# Side-chain swaps in a nanobody against a winged helix-turn-helix regulator

The target was a winged helix-turn-helix transcriptional regulator from Hyphomicrobiales.

Target sequence: MDEIDPNLFRSQCVLTKSRRAARSVSRHFGRLIKPHGVTPSQASLLFALYGSEAASVSELADGMAIERSALTRNLRLLEESGLVEAQIGGRGGAKAYRLSSIGQAKLMEMVPLWHKAQDALRAKIGEDQWRQMQATLALLADL

Starting nanobody, numbered sequentially rather than by an antibody scheme: DVQLQASGGGSVQAGGSLRLSCVASQNIAFISDLGWYRQVPGSQRERVALIVGDVAHYAGSVEGRFTISRDNAKNSIYLQMNNLKPEDSAVYYCRARDFLSYWGQGTQVTVSS

Structure prediction before any mutation:
Amino acid sequence: MDEIDPNLFRSQCVLTKSRRAARSVSRHFGRLIKPHGVTPSQASLLFALYGSEAASVSELADGMAIERSALTRNLRLLEESGLVEAQIGGRGGAKAYRLSSIGQAKLMEMVPLWHKAQDALRAKIGEDQWRQMQATLALLADL
Amino acid sequence: DVQLQASGGGSVQAGGSLRLSCVASQNIAFISDLGWYRQVPGSQRERVALIVGDVAHYAGSVEGRFTISRDNAKNSIYLQMNNLKPEDSAVYYCRARDFLSYWGQGTQVTVSS
């Protein structure tokens, strides 16, 4: 078996690069979200539930490509904080979640901050790179 | 919530063409991730084509033969399939994705030798 080239790991490891990028983007959004008492992961779940009927764990996992254990933990924390509500015995018998009235209000406070964070990142990256980045991210979400 | 209705499937001889359509219940101009997937019984659903904004991407097996497009005015997503082969036979599904995935009901494509 050939020796593994350490330069390949340093220069081309998509696992390391994607995790570093995700953490950097999370800090970028997190600086604006932190005063609202939610993590970037939790904020993403609130946005996913906005304007929709209740979503099951399976629907959220499929749509957001989140591991079920992490998703379940975050949904439970949001439920304990009163931001989401569980709907037991819903469609197909699956547990589903929706925004509470308090959760909806908190999300509305964060919408302008989301726009600000999105716009700042888009301006920094440029329109062509933004478009290509969005397409590449969509491909990676379906591995 | 977005509801999708797929159509345009059917039977065709190898080398033929079909155009799949997928009509959304709501304005798709605000949905960036639109795609076509296919599934053969006993296999996982596979991505055939993806359009994000105006950037299209294709599975290697269909590149050069299939074209995905969107018509925001008609709330529609299309898949033009040319030079069809028997291995393209499958149920084809459209998907729209924001924070959640919305799937069409599927349309059967059967390509005979």

All structures and binding outcomes here were predicted by computation, and none was measured.

## Mutant 1: D54L+R95K

In the starting nanobody, the first baseline, D54 in CDR2 formed a salt bridge with target R131, and R95 in CDR3 formed one with target D142. The thing to know about D54L+R95K is that it greatly weakened the predicted interaction.

The mutant could not be placed reliably on the target. Leucine cannot form a salt bridge, and lysine has less reach than arginine, so either swap could have been responsible. Both were dropped.

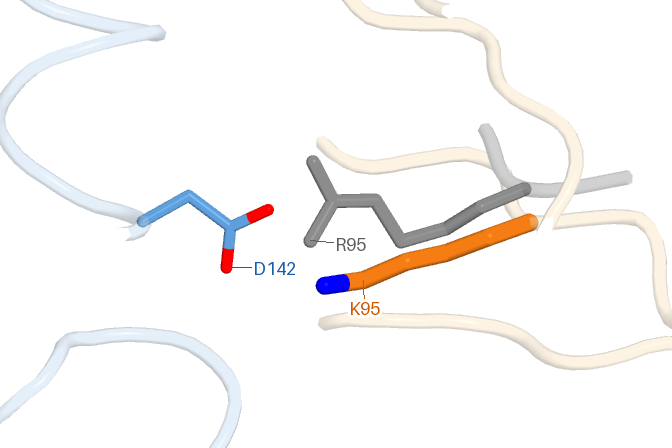
R95K near target D142, with the old side chain in gray, the new one in orange and target residues in blue. Each close-up shows one of several predicted models, with close polar atoms joined by dashes; the text follows the consensus of the predictions, so the two can differ.

## Mutant 2: F99I

F99 in CDR3 rested against target F47 and A48. My guess from the modelling was that F99I left binding about unchanged.

Isoleucine kept target A48 and traded F47 for G63 and M64. One nonpolar contact apparently stood in for another, and the baseline stayed.

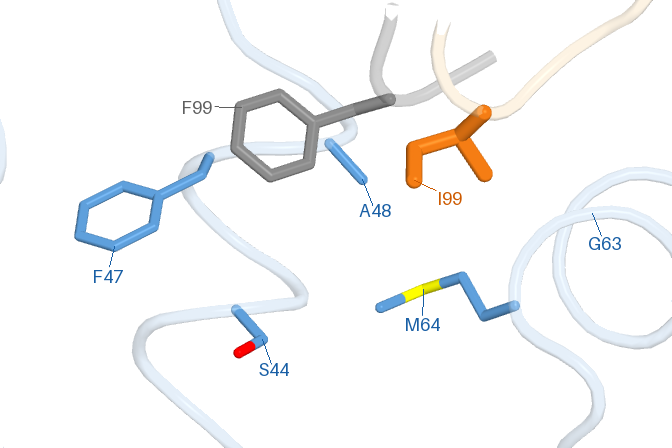
F99I beside target F47, A48, G63 and M64.

## Mutant 3: F99I+S101Y

This mutant combined F99I with a swap at CDR3's S101, which hydrogen-bonded to target D62. The predicted binding outlook for F99I+S101Y was likely neutral.

I99 touched target F47, A48 and M64, while Y101 lay against target G63 without the hydrogen bond. Nanobody R97 also lost its salt bridge to target D142. New packing may have offset the polar losses, but neither swap was kept.

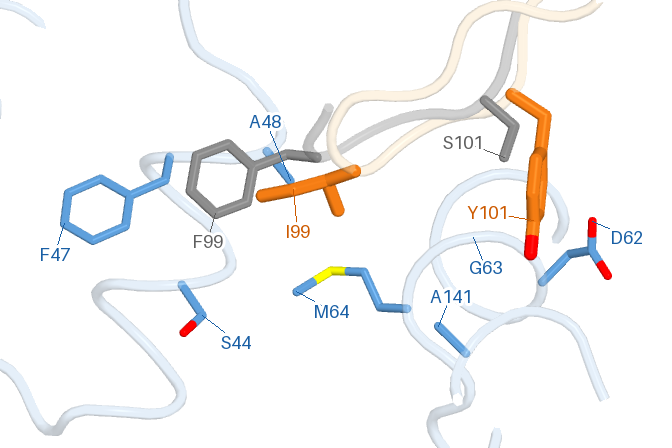
F99I+S101Y near target F47, A48, D62, G63 and M64.

## Mutant 4: D33E+F99V

D33 in CDR1 only grazed target A138, while F99 met target F47 and A48. The thing to know about D33E+F99V is that it left the modelled interaction essentially alone.

The longer glutamate packed against target A138, and the smaller valine held only A48. A small gain and loss may have cancelled, or neither mattered much. The baseline stood.

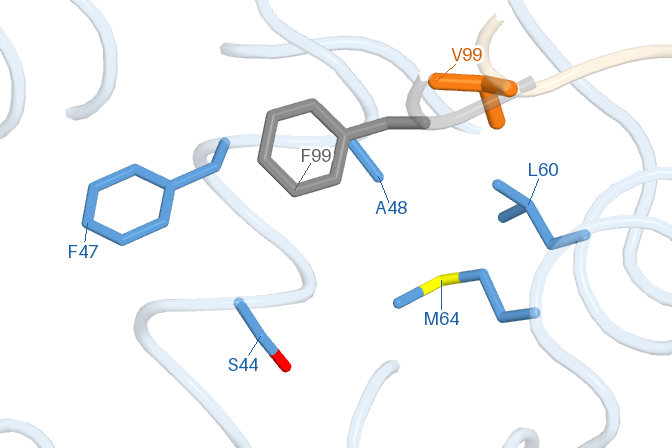
F99V beside target F47 and A48.

## Mutant 5: R97Q

R97 in CDR3 hydrogen-bonded to the backbone of target G63 and formed a salt bridge with target D142. My guess, going by the prediction, was that R97Q made little difference to binding.

Glutamine kept the backbone bond and gave up the bridge. That charge pair seemed dispensable, perhaps because nanobody R47 and R95 also paired with target D142. R97 stayed.

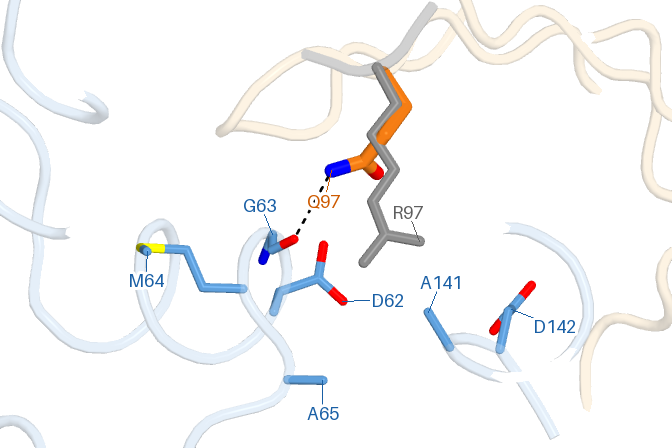
R97Q near target G63 and D142.

## Mutant 6: H57M+F99M

H57 in CDR2 leaned on target L139, and F99 on target F47 and A48. For H57M+F99M, the computed binding outlook was neutral.

M57 reached target A135 as well as L139, while M99 retained only A48. The flexible methionines seemed to redistribute packing without improving it, and neither was carried forward.

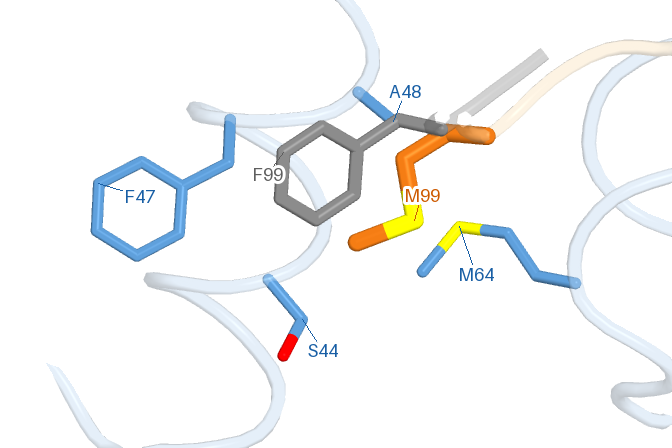
F99M beside target F47, A48 and M64.

## Mutant 7: R97Y+L100Y

In CDR3, R97 bonded to the target's G63 backbone and D142, while L100 touched target L60. The thing to know about R97Y+L100Y is that the predicted interaction hardly moved.

Y97 kept only the backbone bond. Y100 hydrogen-bonded to the backbone of target A48 and spread across A55, E59 and L60. Burying polar groups costs them their water, which may explain why the broader contact brought no net gain. The baseline held.

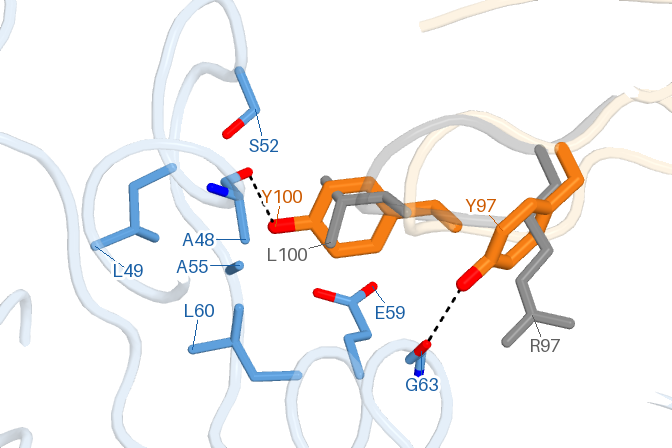
R97Y+L100Y near target A48, A55, E59, L60 and G63.

## Mutant 8: L50M

L50 in CDR2 sat against A138 and L139 on a target helix. My guess was that L50M left predicted binding much as it was.

Methionine covered the same residues, and elsewhere nanobody D1 touched target E53. This nonpolar patch appeared to accept either of two similarly sized side chains. L50 was retained.

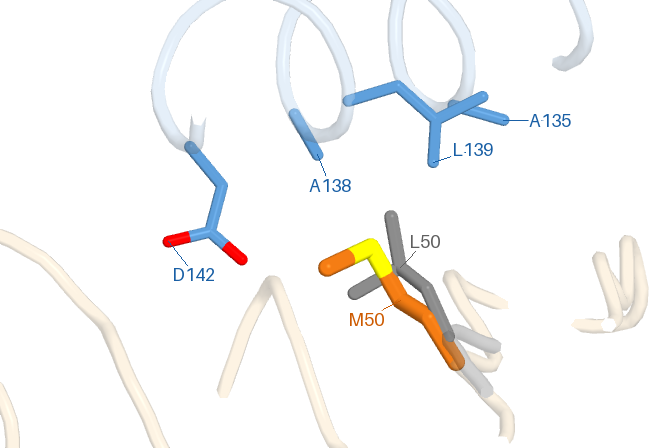
L50M against target A138 and L139.

## Mutant 9: V52A

V52 in CDR2 contacted target Q134 and A135. The modelled binding outlook for V52A was likely neutral.

Alanine reached only target A135, and nanobody V55 lost touch with target Q132. These contacts probably contributed little individually, but trimming offered no advantage, so V52 remained.

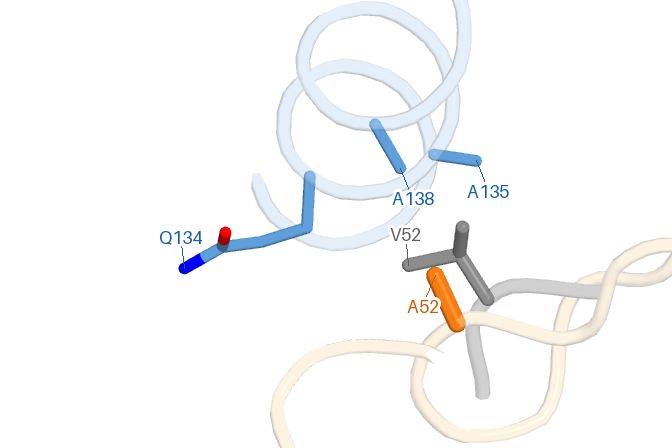
V52A beside target Q134 and A135.

## Mutant 10: V55Y

V55 in CDR2 lay across target R131, Q132 and A135. The thing to know about V55Y is that it left the computed interaction roughly level.

Tyrosine met the same residues, suggesting that its extra bulk found no useful new surface. The starting design remained the baseline.

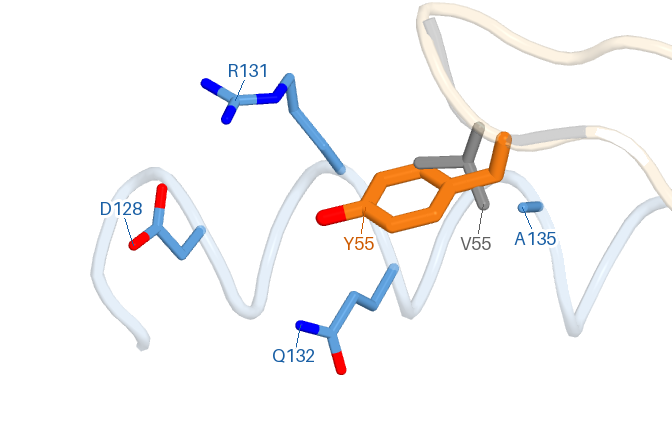
V55Y beside target R131, Q132 and A135.

## Mutant 11: G53F

G53 in CDR2 had no consistent contact with the target. My guess from the prediction was that G53F strengthened binding.

The new ring packed against target R131 and Q134, and nanobody D1 gained a salt bridge to target R91. Arginine and glutamine have carbon stems and flat ends on which a ring can rest, so phenylalanine probably covered surface that glycine had left unused. This mutant became the baseline.

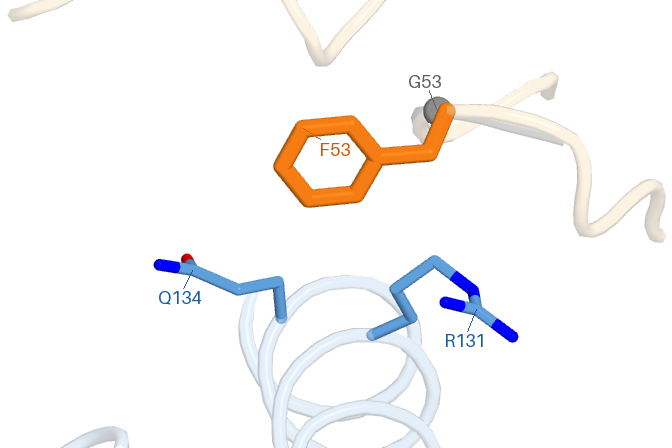
G53F against target R131 and Q134.

## Mutant 12: F99G

In the G53F baseline, F99 touched target F47, A48 and M64. The predicted binding outlook for F99G was neutral.

Glycine merely brushed the target. Elsewhere, nanobody Y37 packed against target D142, nanobody R47 hydrogen-bonded to that residue's backbone, and nanobody R95 formed a salt bridge with target D62. These adjustments may have compensated for the missing ring. The swap was not adopted.

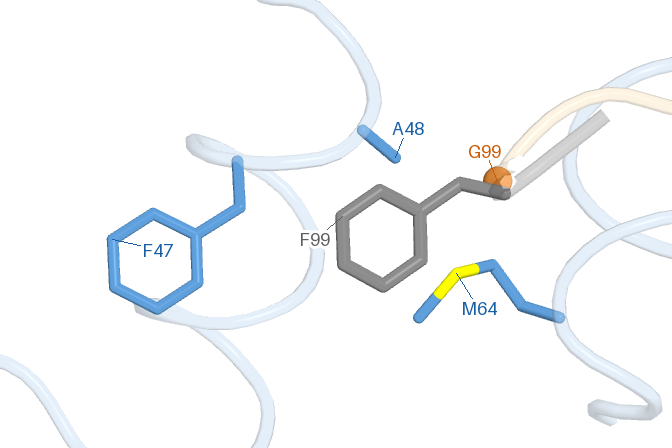
F99G near target F47, A48 and M64.

## Mutant 13: H57N+S101Q

H57 rested on target L139, while S101 made no lasting contact in this baseline. The thing to know about H57N+S101Q is that it strengthened the predicted interaction.

N57 still met target L139, and Q101 lightly touched target D62 and G63. Nanobody R47 traded its bridge to target D142 for packing on L139, and nanobody D1 lost its bridge to target R91. These contacts did not clearly explain the gain, and neither swap was tested alone. Both entered the baseline.

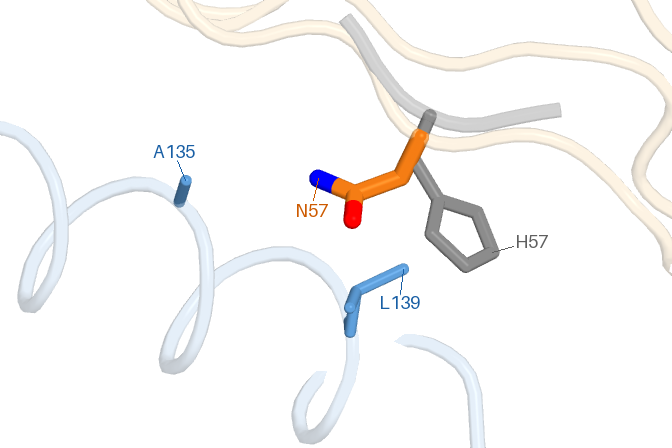
H57N beside target A135 and L139.

## Mutant 14: R97W

R97 now hydrogen-bonded to the backbone of target A138 and paired with target D142. My guess was that R97W improved binding, as modelled.

Tryptophan hydrogen-bonded to the backbone of target G63 and packed against G63 and A141, while nanobody R47 regained its bridge to target D142. Glutamine and tyrosine had made that backbone bond in earlier mutants without a gain, so the broad ring's fit against small residues was the likelier advantage, although the baseline also differed. R97W was carried forward.

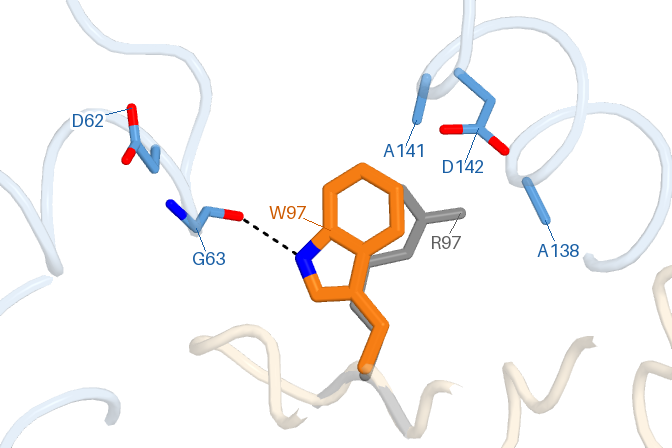
R97W near target G63, A138, A141 and D142.

## Mutant 15: F99G

In the baseline carrying W97, F99 still contacted target F47, A48 and M64. The computed binding outlook for F99G was again neutral.

Glycine only skimmed target A48, G63 and M64. Nanobody L100 picked up target A55, and nanobody D1 packed against target E53 and hydrogen-bonded to its backbone. The ring once more seemed replaceable, but the baseline stayed.

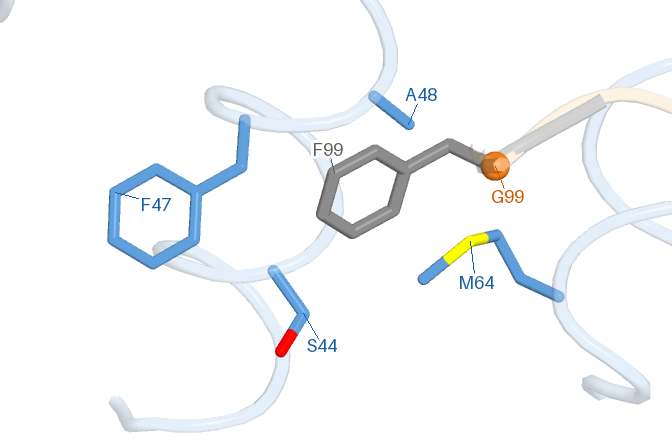
F99G beside target F47, A48 and M64.

## Mutant 16: D98N+F99G

D98 in CDR3 had no stable target contact, and its neighbor F99 touched target F47, A48 and M64. The thing to know about D98N+F99G is that it strengthened the modelled interaction.

N98 made no stable contact either, G99 grazed the target, and nanobody L100 again reached target A55. Since F99G alone had been neutral on this baseline, D98N seemed to matter, by itself or together with glycine. The contacts did not show why, though removing a negative charge may have eased repulsion from the target's acidic E59 and D62. Both swaps were kept.

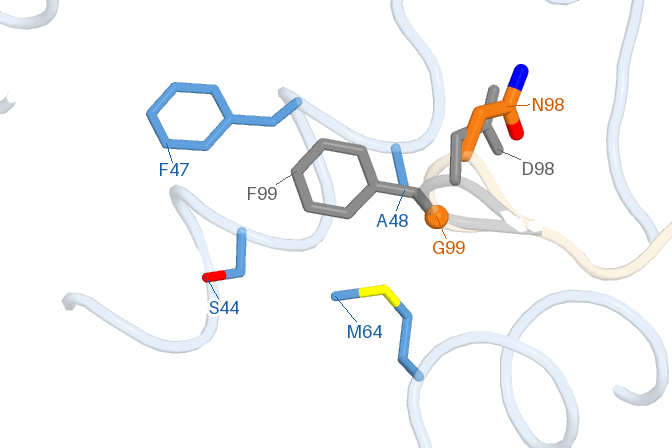
D98N+F99G near target F47, A48 and M64.

## The resulting design

The best design was G53F+H57N+R97W+D98N+F99G+S101Q. Its interface was confidently modelled, and its predicted binding was far better than that of the starting nanobody.

Final sequence: DVQLQASGGGSVQAGGSLRLSCVASQNIAFISDLGWYRQVPGSQRERVALIVFDVANYAGSVEGRFTISRDNAKNSIYLQMNNLKPEDSAVYYCRAWNGLQYWGQGTQVTVSS

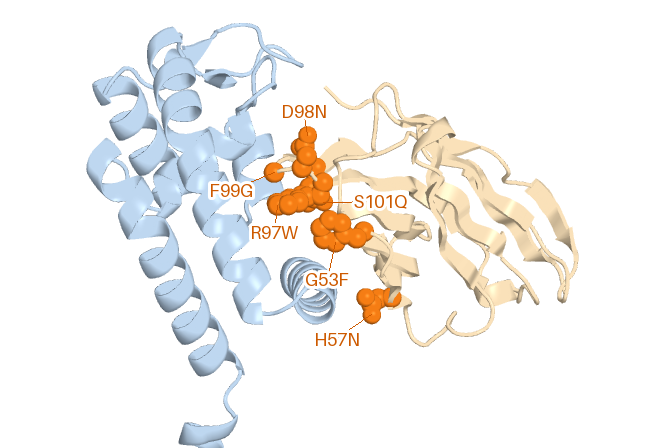
The final complex, with the target in pale blue, the nanobody in pale orange and the side chains that differ from the start as orange spheres.

## What the predictions favor for this target

Along the target helix from R131 to D142, the predictions favored a mostly nonpolar CDR2 face. Nanobody L50, V52 and V55 covered target A135, A138 and L139, with the small polar N57 alongside. An aromatic ring at nanobody position 53 suited target R131 and Q134, and the acidic D54 paired with target R131. Framework Y37 hydrogen-bonded to target D142, and framework R47 ended up against target L139.

In CDR3, the predictions favored tryptophan at 97, bonded to the backbone of target G63, and neutral asparagine at 98 together with glycine at 99. Leucine at 100 sufficed for target A55 and L60, and glutamine at 101 hydrogen-bonded to target D62 in the final model.

The main thing to avoid was replacing nanobody D54 and R95 together as in D54L+R95K, though only D54 kept its salt bridge in the final model. Exchanging one nonpolar side chain for another at an existing contact brought no predicted benefit. The gains from single swaps came from rings that reached target surface the old residue had not packed against.